# Residue changes in a minibinder against an ArpU-family phage transcriptional regulator

A tyrosine on a helix of the target is the most distinctive feature of this site: it offers an aromatic face to pack against and a polar hydroxyl, and a lysine lies close enough for one binder side chain to engage both. The target is a phage transcriptional regulator of the ArpU family from Lactobacillus, and the binder is a 90-residue minibinder. No laboratory measurement stands behind this account; the structures and the effect of every change are computed predictions.

Target sequence: MYYLKEFEHWDRKKTAANVQQFLTNDFPIIMSRADKQITDITSPQLNSIPSHTNGNSQEKKVLDHINYVAVFLCVADTYAHMSNDGMKYREIIKLLCLYKLDRNTVSNRLGIDTSTLDKRKVGALCEFANRFEVQKKRREHQVDWIPNFRVPK

Starting design: EEEEEELLGLPEGDLTPAQRGQRLFYEVLESFEKITAEMRARFAAYLAKNPGSPSSEEEEEEEFDERLDRAVDETTMRIFRRYRRRRRRQ

This is the structural model for those sequences.
Amino acid sequence: MYYLKEFEHWDRKKTAANVQQFLTNDFPIIMSRADKQITDITSPQLNSIPSHTNGNSQEKKVLDHINYVAVFLCVADTYAHMSNDGMKYREIIKLLCLYKLDRNTVSNRLGIDTSTLDKRKVGALCEFANRFEVQKKRREHQVDWIPNFRVPK
Amino acid sequence: EEEEEELLGLPEGDLTPAQRGQRLFYEVLESFEKITAEMRARFAAYLAKNPGSPSSEEEEEEEFDERLDRAVDETTMRIFRRYRRRRRRQ
Repeated sequence: MYYLKEFEHWDRKKTAANVQQFLTNDFPIIMSRADKQITDITSPQLNSIPSHTNGNSQEKKVLDHINYVAVFLCVADTYAHMSNDGMKYREIIKLLCLYKLDRNTVSNRLGIDTSTLDKRKVGALCEFANRFEVQKKRREHQVDWIPNFRVPK
Repeated sequence: EEEEEELLGLPEGDLTPAQRGQRLFYEVLESFEKITAEMRARFAAYLAKNPGSPSSEEEEEEEFDERLDRAVDETTMRIFRRYRRRRRRQ
């Protein structure tokens, strides 16, 4: 119901770490799999996403593809809704997690010191987790799995 | 970003599978930035011309969020379908 009340129930640092690991390591794999029709020859296991299928090999590939697309859409919509006011959270997600620029480069581009960037990064990742939950609820009944980033205190 | 400009300029046949995934990623991100900037600017201008009560603005924000979801979903799926068509022709 009030899943966006993040500071009352969730560990900020662990939640931020989950989002960062997903965007940095798992999301690129999700995009690669969504791009290929026959790509599941030797893909590594995603950290937060179990592989569950019922049926023959071809049906498994179709269901997995639909699932990867659903997760991709959750990310896309979450990013589109991210705030980008004076704290520049959306820009921080883009530069640090999606383009993976080094910390000093991002600090210089944004005109803030690295200490400020580190604090804002945690806030940006937590906002992403909360907004992602909204997008997850739109789609979780349609697919087998969507990641969960939020960690209870 | 220099890599982004190089990949976006190359023909599809010259890309490795990894480069195709990267190009897809950059194209989707560019579309997110364009769509969100355009829609948010129009919504902000609309709200400035039509100030209302907090509850009325909350309802309009919900409607805007739904429109943004649809626009992002449609554009993302269009990009995916275009890339899948290219791969099937190969």

The tyrosine is Tyr79, and the lysine is Lys94. Around them the target mixes greasy residues (Phe27, Phe72, Leu73, Leu98) with charged ones (Asp35, Asp77, Arg109, Arg138). The binder meets this surface mainly with its second and third helices. Each design below is compared with the best design so far, which at first is the starting design.

**Design 1: M77F.** Relative to the best design so far, M77F is predicted to disfavor complex formation with the target. Binder Met77, on helix 3, packs on target Val69. Phe77 keeps that contact and adds target Ile38 and Leu73, while binder Glu1, far away in sequence, no longer packs on target Tyr99. The local contacts grow, so they do not explain the result; perhaps the bulkier ring fits less comfortably than flexible methionine. The starting design remains the reference.

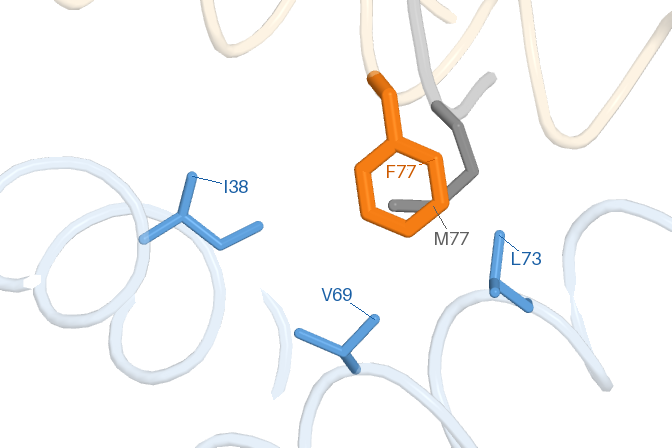
Close-up of M77F, with the old side chain in gray, the new one in orange and target residues Ile38, Val69 and Leu73 in blue. Only one of the repeated predictions is pictured each time, with dashes for its possible hydrogen bonds; the text follows the consensus of the predictions, so the two can differ.

**Design 2: F25K.** The effect of F25K on target engagement is, by prediction, a large reduction relative to the best design so far. Binder Phe25, on helix 2, packs on target Phe27, Met31 and Leu98, a thoroughly nonpolar setting. With Lys25 the model no longer places the binder with confidence, so no new contacts can be read. The likely reason is that a charged side chain is a poor substitute for an aromatic one among greasy neighbors. The change is not kept.

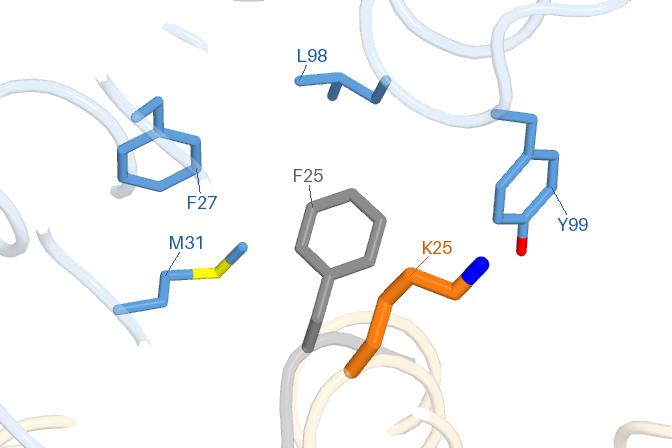
Close-up of F25K, laid onto the earlier design's pose, with target residues Phe27, Met31, Leu98 and Tyr99.

**Design 3: E33Y.** The E33Y variant is simply stated: it is predicted to bind the target much worse. Binder Glu33, on helix 2, is the residue that engages both target Tyr79, by a hydrogen bond and packing, and target Lys94, by a salt bridge. It also sits near target Glu91, a like charge. Tyr33 yields no reliable placement. Tyrosine can pack and hydrogen bond, but it lacks the negative charge that pairs with Lys94, which probably matters here. The starting design still stands.

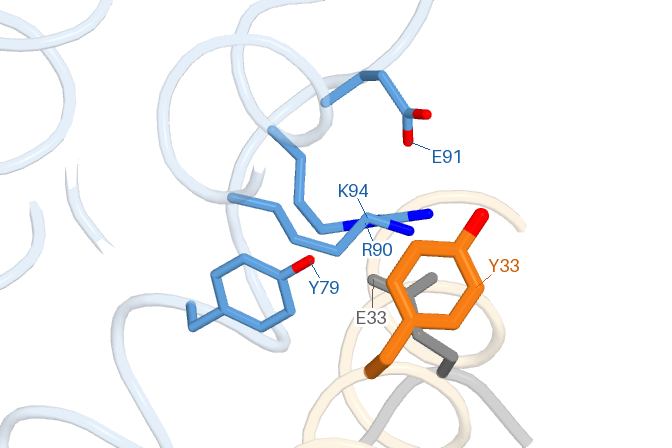
Close-up of E33Y, laid onto the earlier design's pose, with target residues Tyr79, Arg90, Glu91 and Lys94.

**Design 4: Y26M.** Carrying Y26M, the binder is expected to attach to the target about as firmly as before. Binder Tyr26, on helix 2, packs on target Tyr99, and Met26 does the same. Elsewhere, binder Glu4 exchanges a hydrogen bond with target Tyr99 for a salt bridge with target Arg109, and binder Gln22 gains a hydrogen bond to the backbone of target Leu98. Binder Glu1 and Leu29 lose their packing on Tyr99. Methionine is also large and largely nonpolar, which may be why it serves as well. The change is not carried forward.

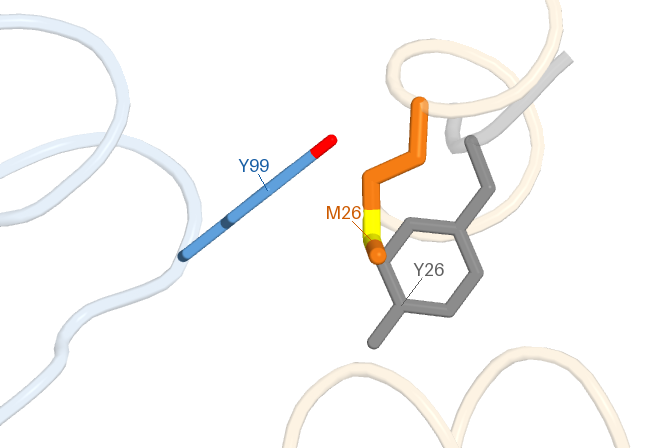
Close-up of Y26M, with target residue Tyr99.

**Design 5: F32Q + D69Q.** Introducing F32Q + D69Q gives a predicted improvement in binding. Binder Phe32, on helix 2, packs on target Ala76 and Tyr79; Gln32 instead hydrogen bonds to target Asp77 and packs on Ala80. Binder Asp69, on helix 3, hydrogen bonds to target His81 and Gln135 and forms a salt bridge with Arg138, but lies near the like charge of Asp77. Gln69 keeps both hydrogen bonds, adds one to Asp77, and exchanges the salt bridge for packing on Arg138. Neutral, polar glutamine plausibly suits the surroundings of Asp77 better, though the two changes cannot be credited separately. Both are carried forward in the new best design so far.

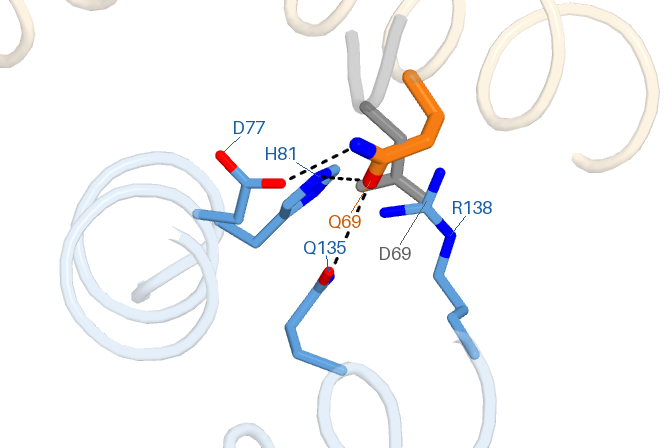
Close-up of D69Q, with target residues Asp77, His81, Gln135 and Arg138.

**Design 6: E3L.** Relative to the best design so far, E3L is predicted to disfavor complex formation with the target strongly. Binder residue 3, on helix 1, has no steady target contact either as glutamate or as leucine. The differences lie elsewhere: binder Phe80 loses its packing on target Leu73, and binder Arg84 loses hydrogen bonds to the backbone of target Ile38 and Ile41. Against that, binder Glu1 gains a salt bridge with target Arg109, and Gln32 packs on Ala76. Why a change at residue 3 should have so large an effect is not clear from these contacts. Glu3 is retained.

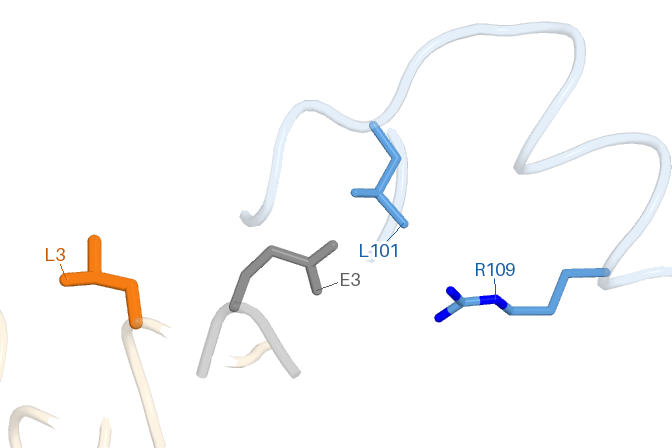
Close-up of E3L, with target residues Leu101 and Arg109.

**Design 7: L68E.** The effect of L68E on target engagement is a large predicted reduction relative to the best design so far. Binder Leu68, on helix 3, packs on target His81. With Glu68 the complex has no trustworthy placement. Exchanging a nonpolar side chain for a charged one probably sacrifices that packing. Leu68 stays.

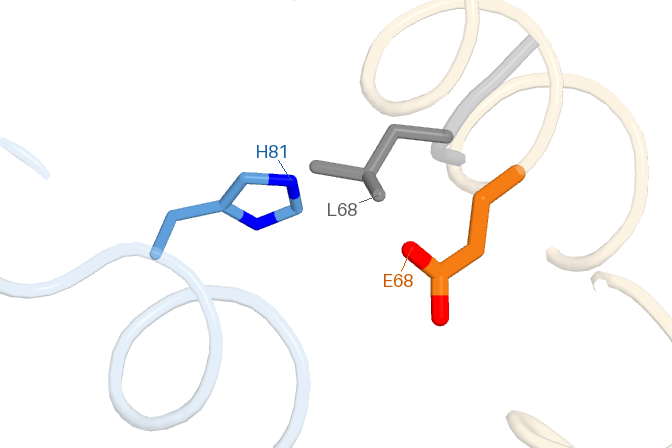
Close-up of L68E, with target residue His81.

**Design 8: E33I + F80D.** The E33I + F80D variant is predicted to bind the target much worse. Binder Glu33 holds target Tyr79 and Lys94 as before, while binder Phe80, on helix 3, packs on target Ile38, Phe72 and Leu73. The model cannot settle the altered pair at the interface. Isoleucine cannot pair with Lys94, and aspartate brings charge to a greasy patch; either could contribute, and the pair does not show which dominates. Neither change is kept.

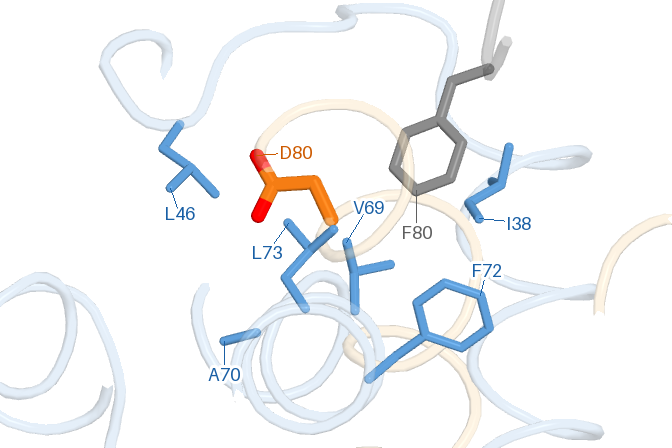
Close-up of F80D, laid onto the earlier design's pose, with target residues Ile38, Leu46, Val69, Ala70, Phe72 and Leu73.

**Design 9: A18F + V28N.** Carrying A18F + V28N, the binder is expected to attach to the target far less firmly. Both positions are on helix 2. Binder Ala18 makes only slight contact with target Ser32, and binder Val28 packs on target Phe72. No dependable placement emerges for the double variant. Phenylalanine adds much bulk at 18 and asparagine adds polarity beside Phe72, but the two effects remain entangled. The best design so far is unaltered.

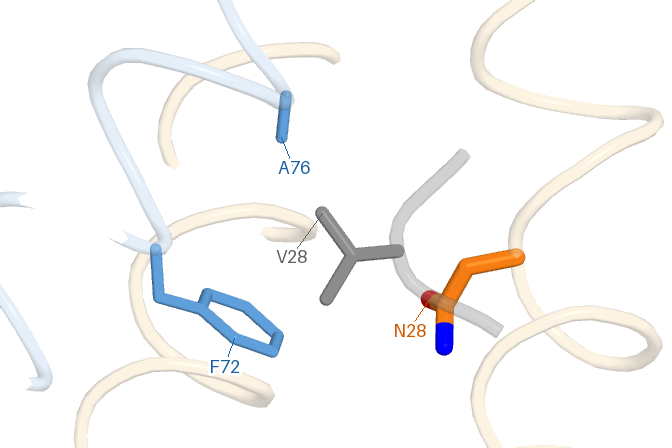
Close-up of V28N, laid onto the earlier design's pose, with target residues Phe72 and Ala76.

**Design 10: F80L.** Introducing F80L gives a predicted improvement in binding. Binder Phe80 packs on target Ile38, Phe72 and Leu73, whereas Leu80 packs on target Leu46. Nearby, binder Tyr83 now packs on Ile38, and binder Arg88 hydrogen bonds to the backbone of target Thr39. Binder Val28 loses its packing on Phe72, and Gln69 its hydrogen bond to Asp77. A smaller side chain that is still nonpolar may let its neighbors settle better. F80L joins F32Q + D69Q in the best design so far.

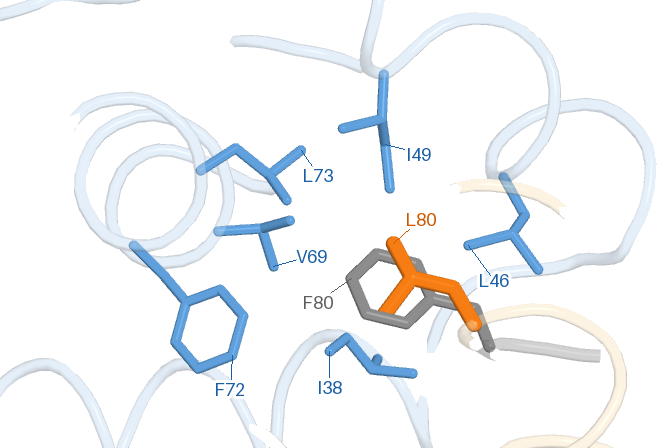
Close-up of F80L, with target residues Ile38, Leu46, Ile49, Val69, Phe72 and Leu73.

**Design 11: T76I.** Relative to the best design so far, T76I is predicted to disfavor complex formation with the target strongly. Binder Thr76, on helix 3, lies only lightly against target Leu73 and Asp77. With Ile76 no placement can be relied on. Isoleucine is bulkier and lacks threonine's polar hydroxyl, which may count near Asp77, although such light contacts hardly account for the size of the effect. Thr76 stays.

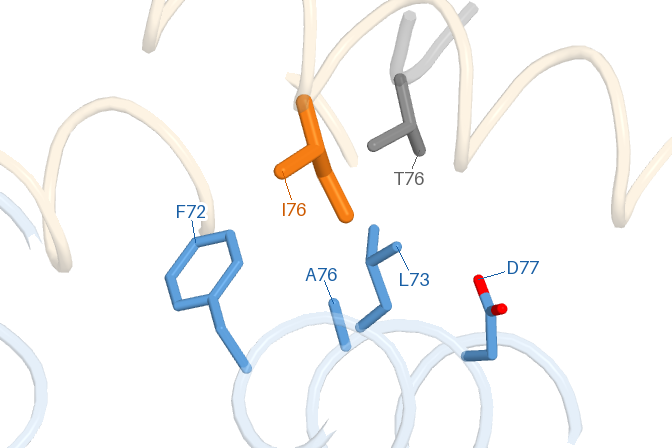
Close-up of T76I, with target residues Phe72, Leu73, Ala76 and Asp77.

**Design 12: P17E.** The effect of P17E on target engagement is a large predicted reduction relative to the best design so far. Binder Pro17, near the start of helix 2, makes slight contact with target Ser32 and Asp35. Glu17 leaves the modelled complex without a confident arrangement. A plausible reason is that it brings negative charge toward Asp35, which is itself negative. Pro17 is kept.

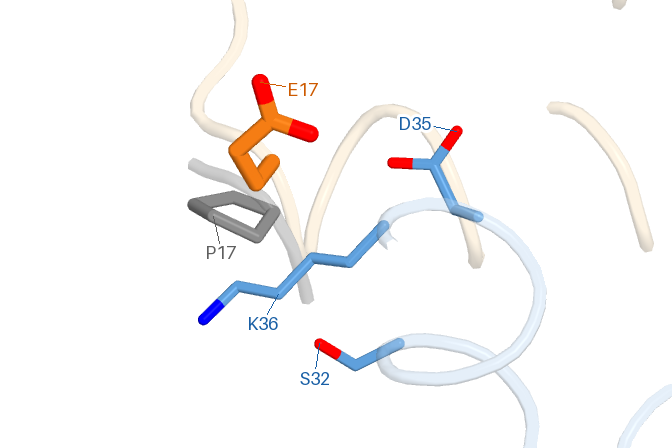
Close-up of P17E, with target residues Ser32, Asp35 and Lys36.

**Design 13: L29F + E33I.** The L29F + E33I variant is predicted to bind the target much worse. Binder Leu29, on helix 2, packs on target Ala76, Tyr79 and Leu98; one helical turn on, Glu33 makes its usual contacts with Tyr79 and Lys94. The model finds no secure position for the pair. Loss of the charge at 33 is a likely contributor, but the share due to Phe29 is unknown. Both original residues remain.

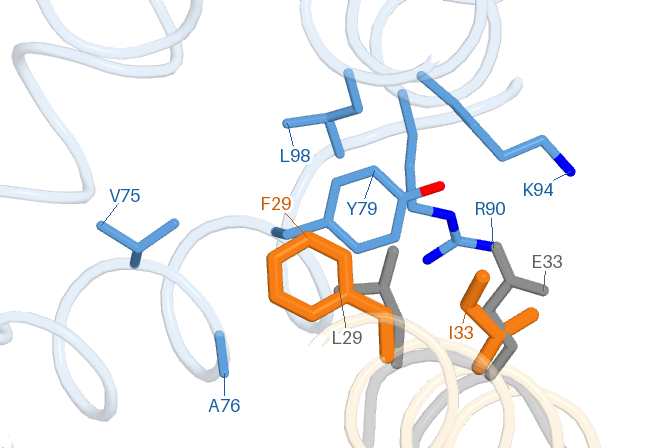
Close-up of L29F + E33I, with target residues Val75, Ala76, Tyr79, Arg90, Lys94 and Leu98.

**Design 14: L29I.** Carrying L29I, the binder is expected to attach to the target more firmly. Ile29 keeps the packing of Leu29 on target Ala76 and Tyr79 but gives up Leu98. Binder Glu1 gains a salt bridge with target Arg109, while Arg88 loses a hydrogen bond to the backbone of target Ile41. Isoleucine preserves the nonpolar character and size of leucine, but the contacts do not show why it should be preferred. L29I enters the best design so far.

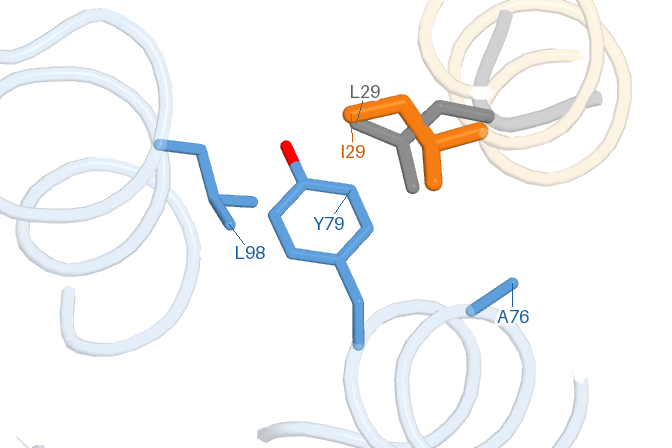
Close-up of L29I, with target residues Ala76, Tyr79 and Leu98.

**Design 15: R40V.** Introducing R40V gives a large predicted decline in binding. Binder Arg40, on helix 2, hydrogen bonds to the backbone of target Ala80, despite the like charge of target Arg90 nearby. Val40 has no steady target contact, and the whole pose shifts: binder Tyr26 loses its hydrogen bond to the backbone of Leu98, and Met77 and Leu80 lose their packing on Leu46. Valine cannot replace arginine's hydrogen bond, which probably helps hold the pose. Arg40 is retained.

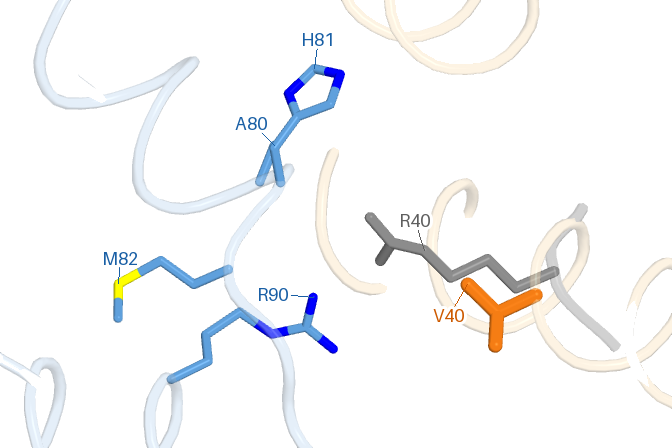
Close-up of R40V, with target residues Ala80, His81, Met82 and Arg90.

## The overall best design

The overall best design carries L29I + F32Q + D69Q + F80L and is predicted to bind far better than the starting design.

Final design: EEEEEELLGLPEGDLTPAQRGQRLFYEVIESQEKITAEMRARFAAYLAKNPGSPSSEEEEEEEFDERLQRAVDETTMRILRRYRRRRRRQ

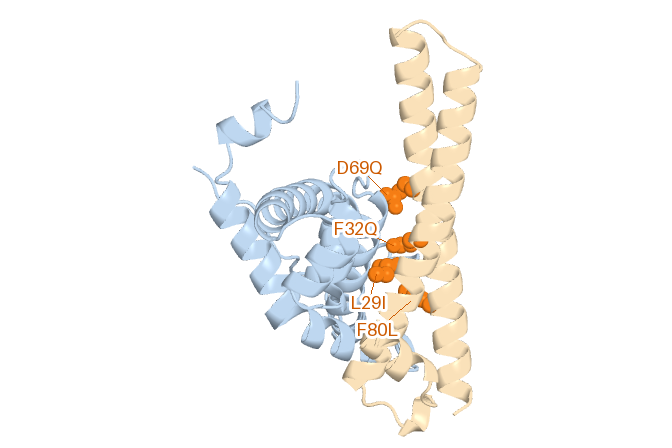
The whole final complex, with the target in pale blue, the binder in pale orange and the side chains that differ from the start as orange spheres.

## What this target wants from a binder

The predictions favor a helix 2 that is greasy where the target is greasy. Position 25 calls for an aromatic side chain among Phe27, Met31 and Leu98, not a lysine. Position 29 favors isoleucine over leucine against Ala76 and Tyr79. Position 26 is more tolerant, accepting tyrosine or methionine beside Tyr99.

Polar contacts matter at specific points. Position 33 favors glutamate, which reaches both Tyr79 and Lys94; tyrosine alone fares much worse, as does isoleucine in two combined variants. Position 40 favors arginine, bonded to the backbone of Ala80. Near Asp77, glutamine at 32 and 69 is favored as a pair, with the share of each unresolved.

On helix 3, the predictions favor leucine at 68 against His81, methionine over phenylalanine at 77, and leucine over phenylalanine at 80. Threonine at 76 is preferable to bulkier isoleucine.

What to avoid is charge placed on greasy contacts, negative charge near Asp35, and extra bulk where the fit is already good. Light contact is no license to change a residue: positions 3, 17 and 76 touch the target little or not at all, yet the changes tried there are all predicted to be costly.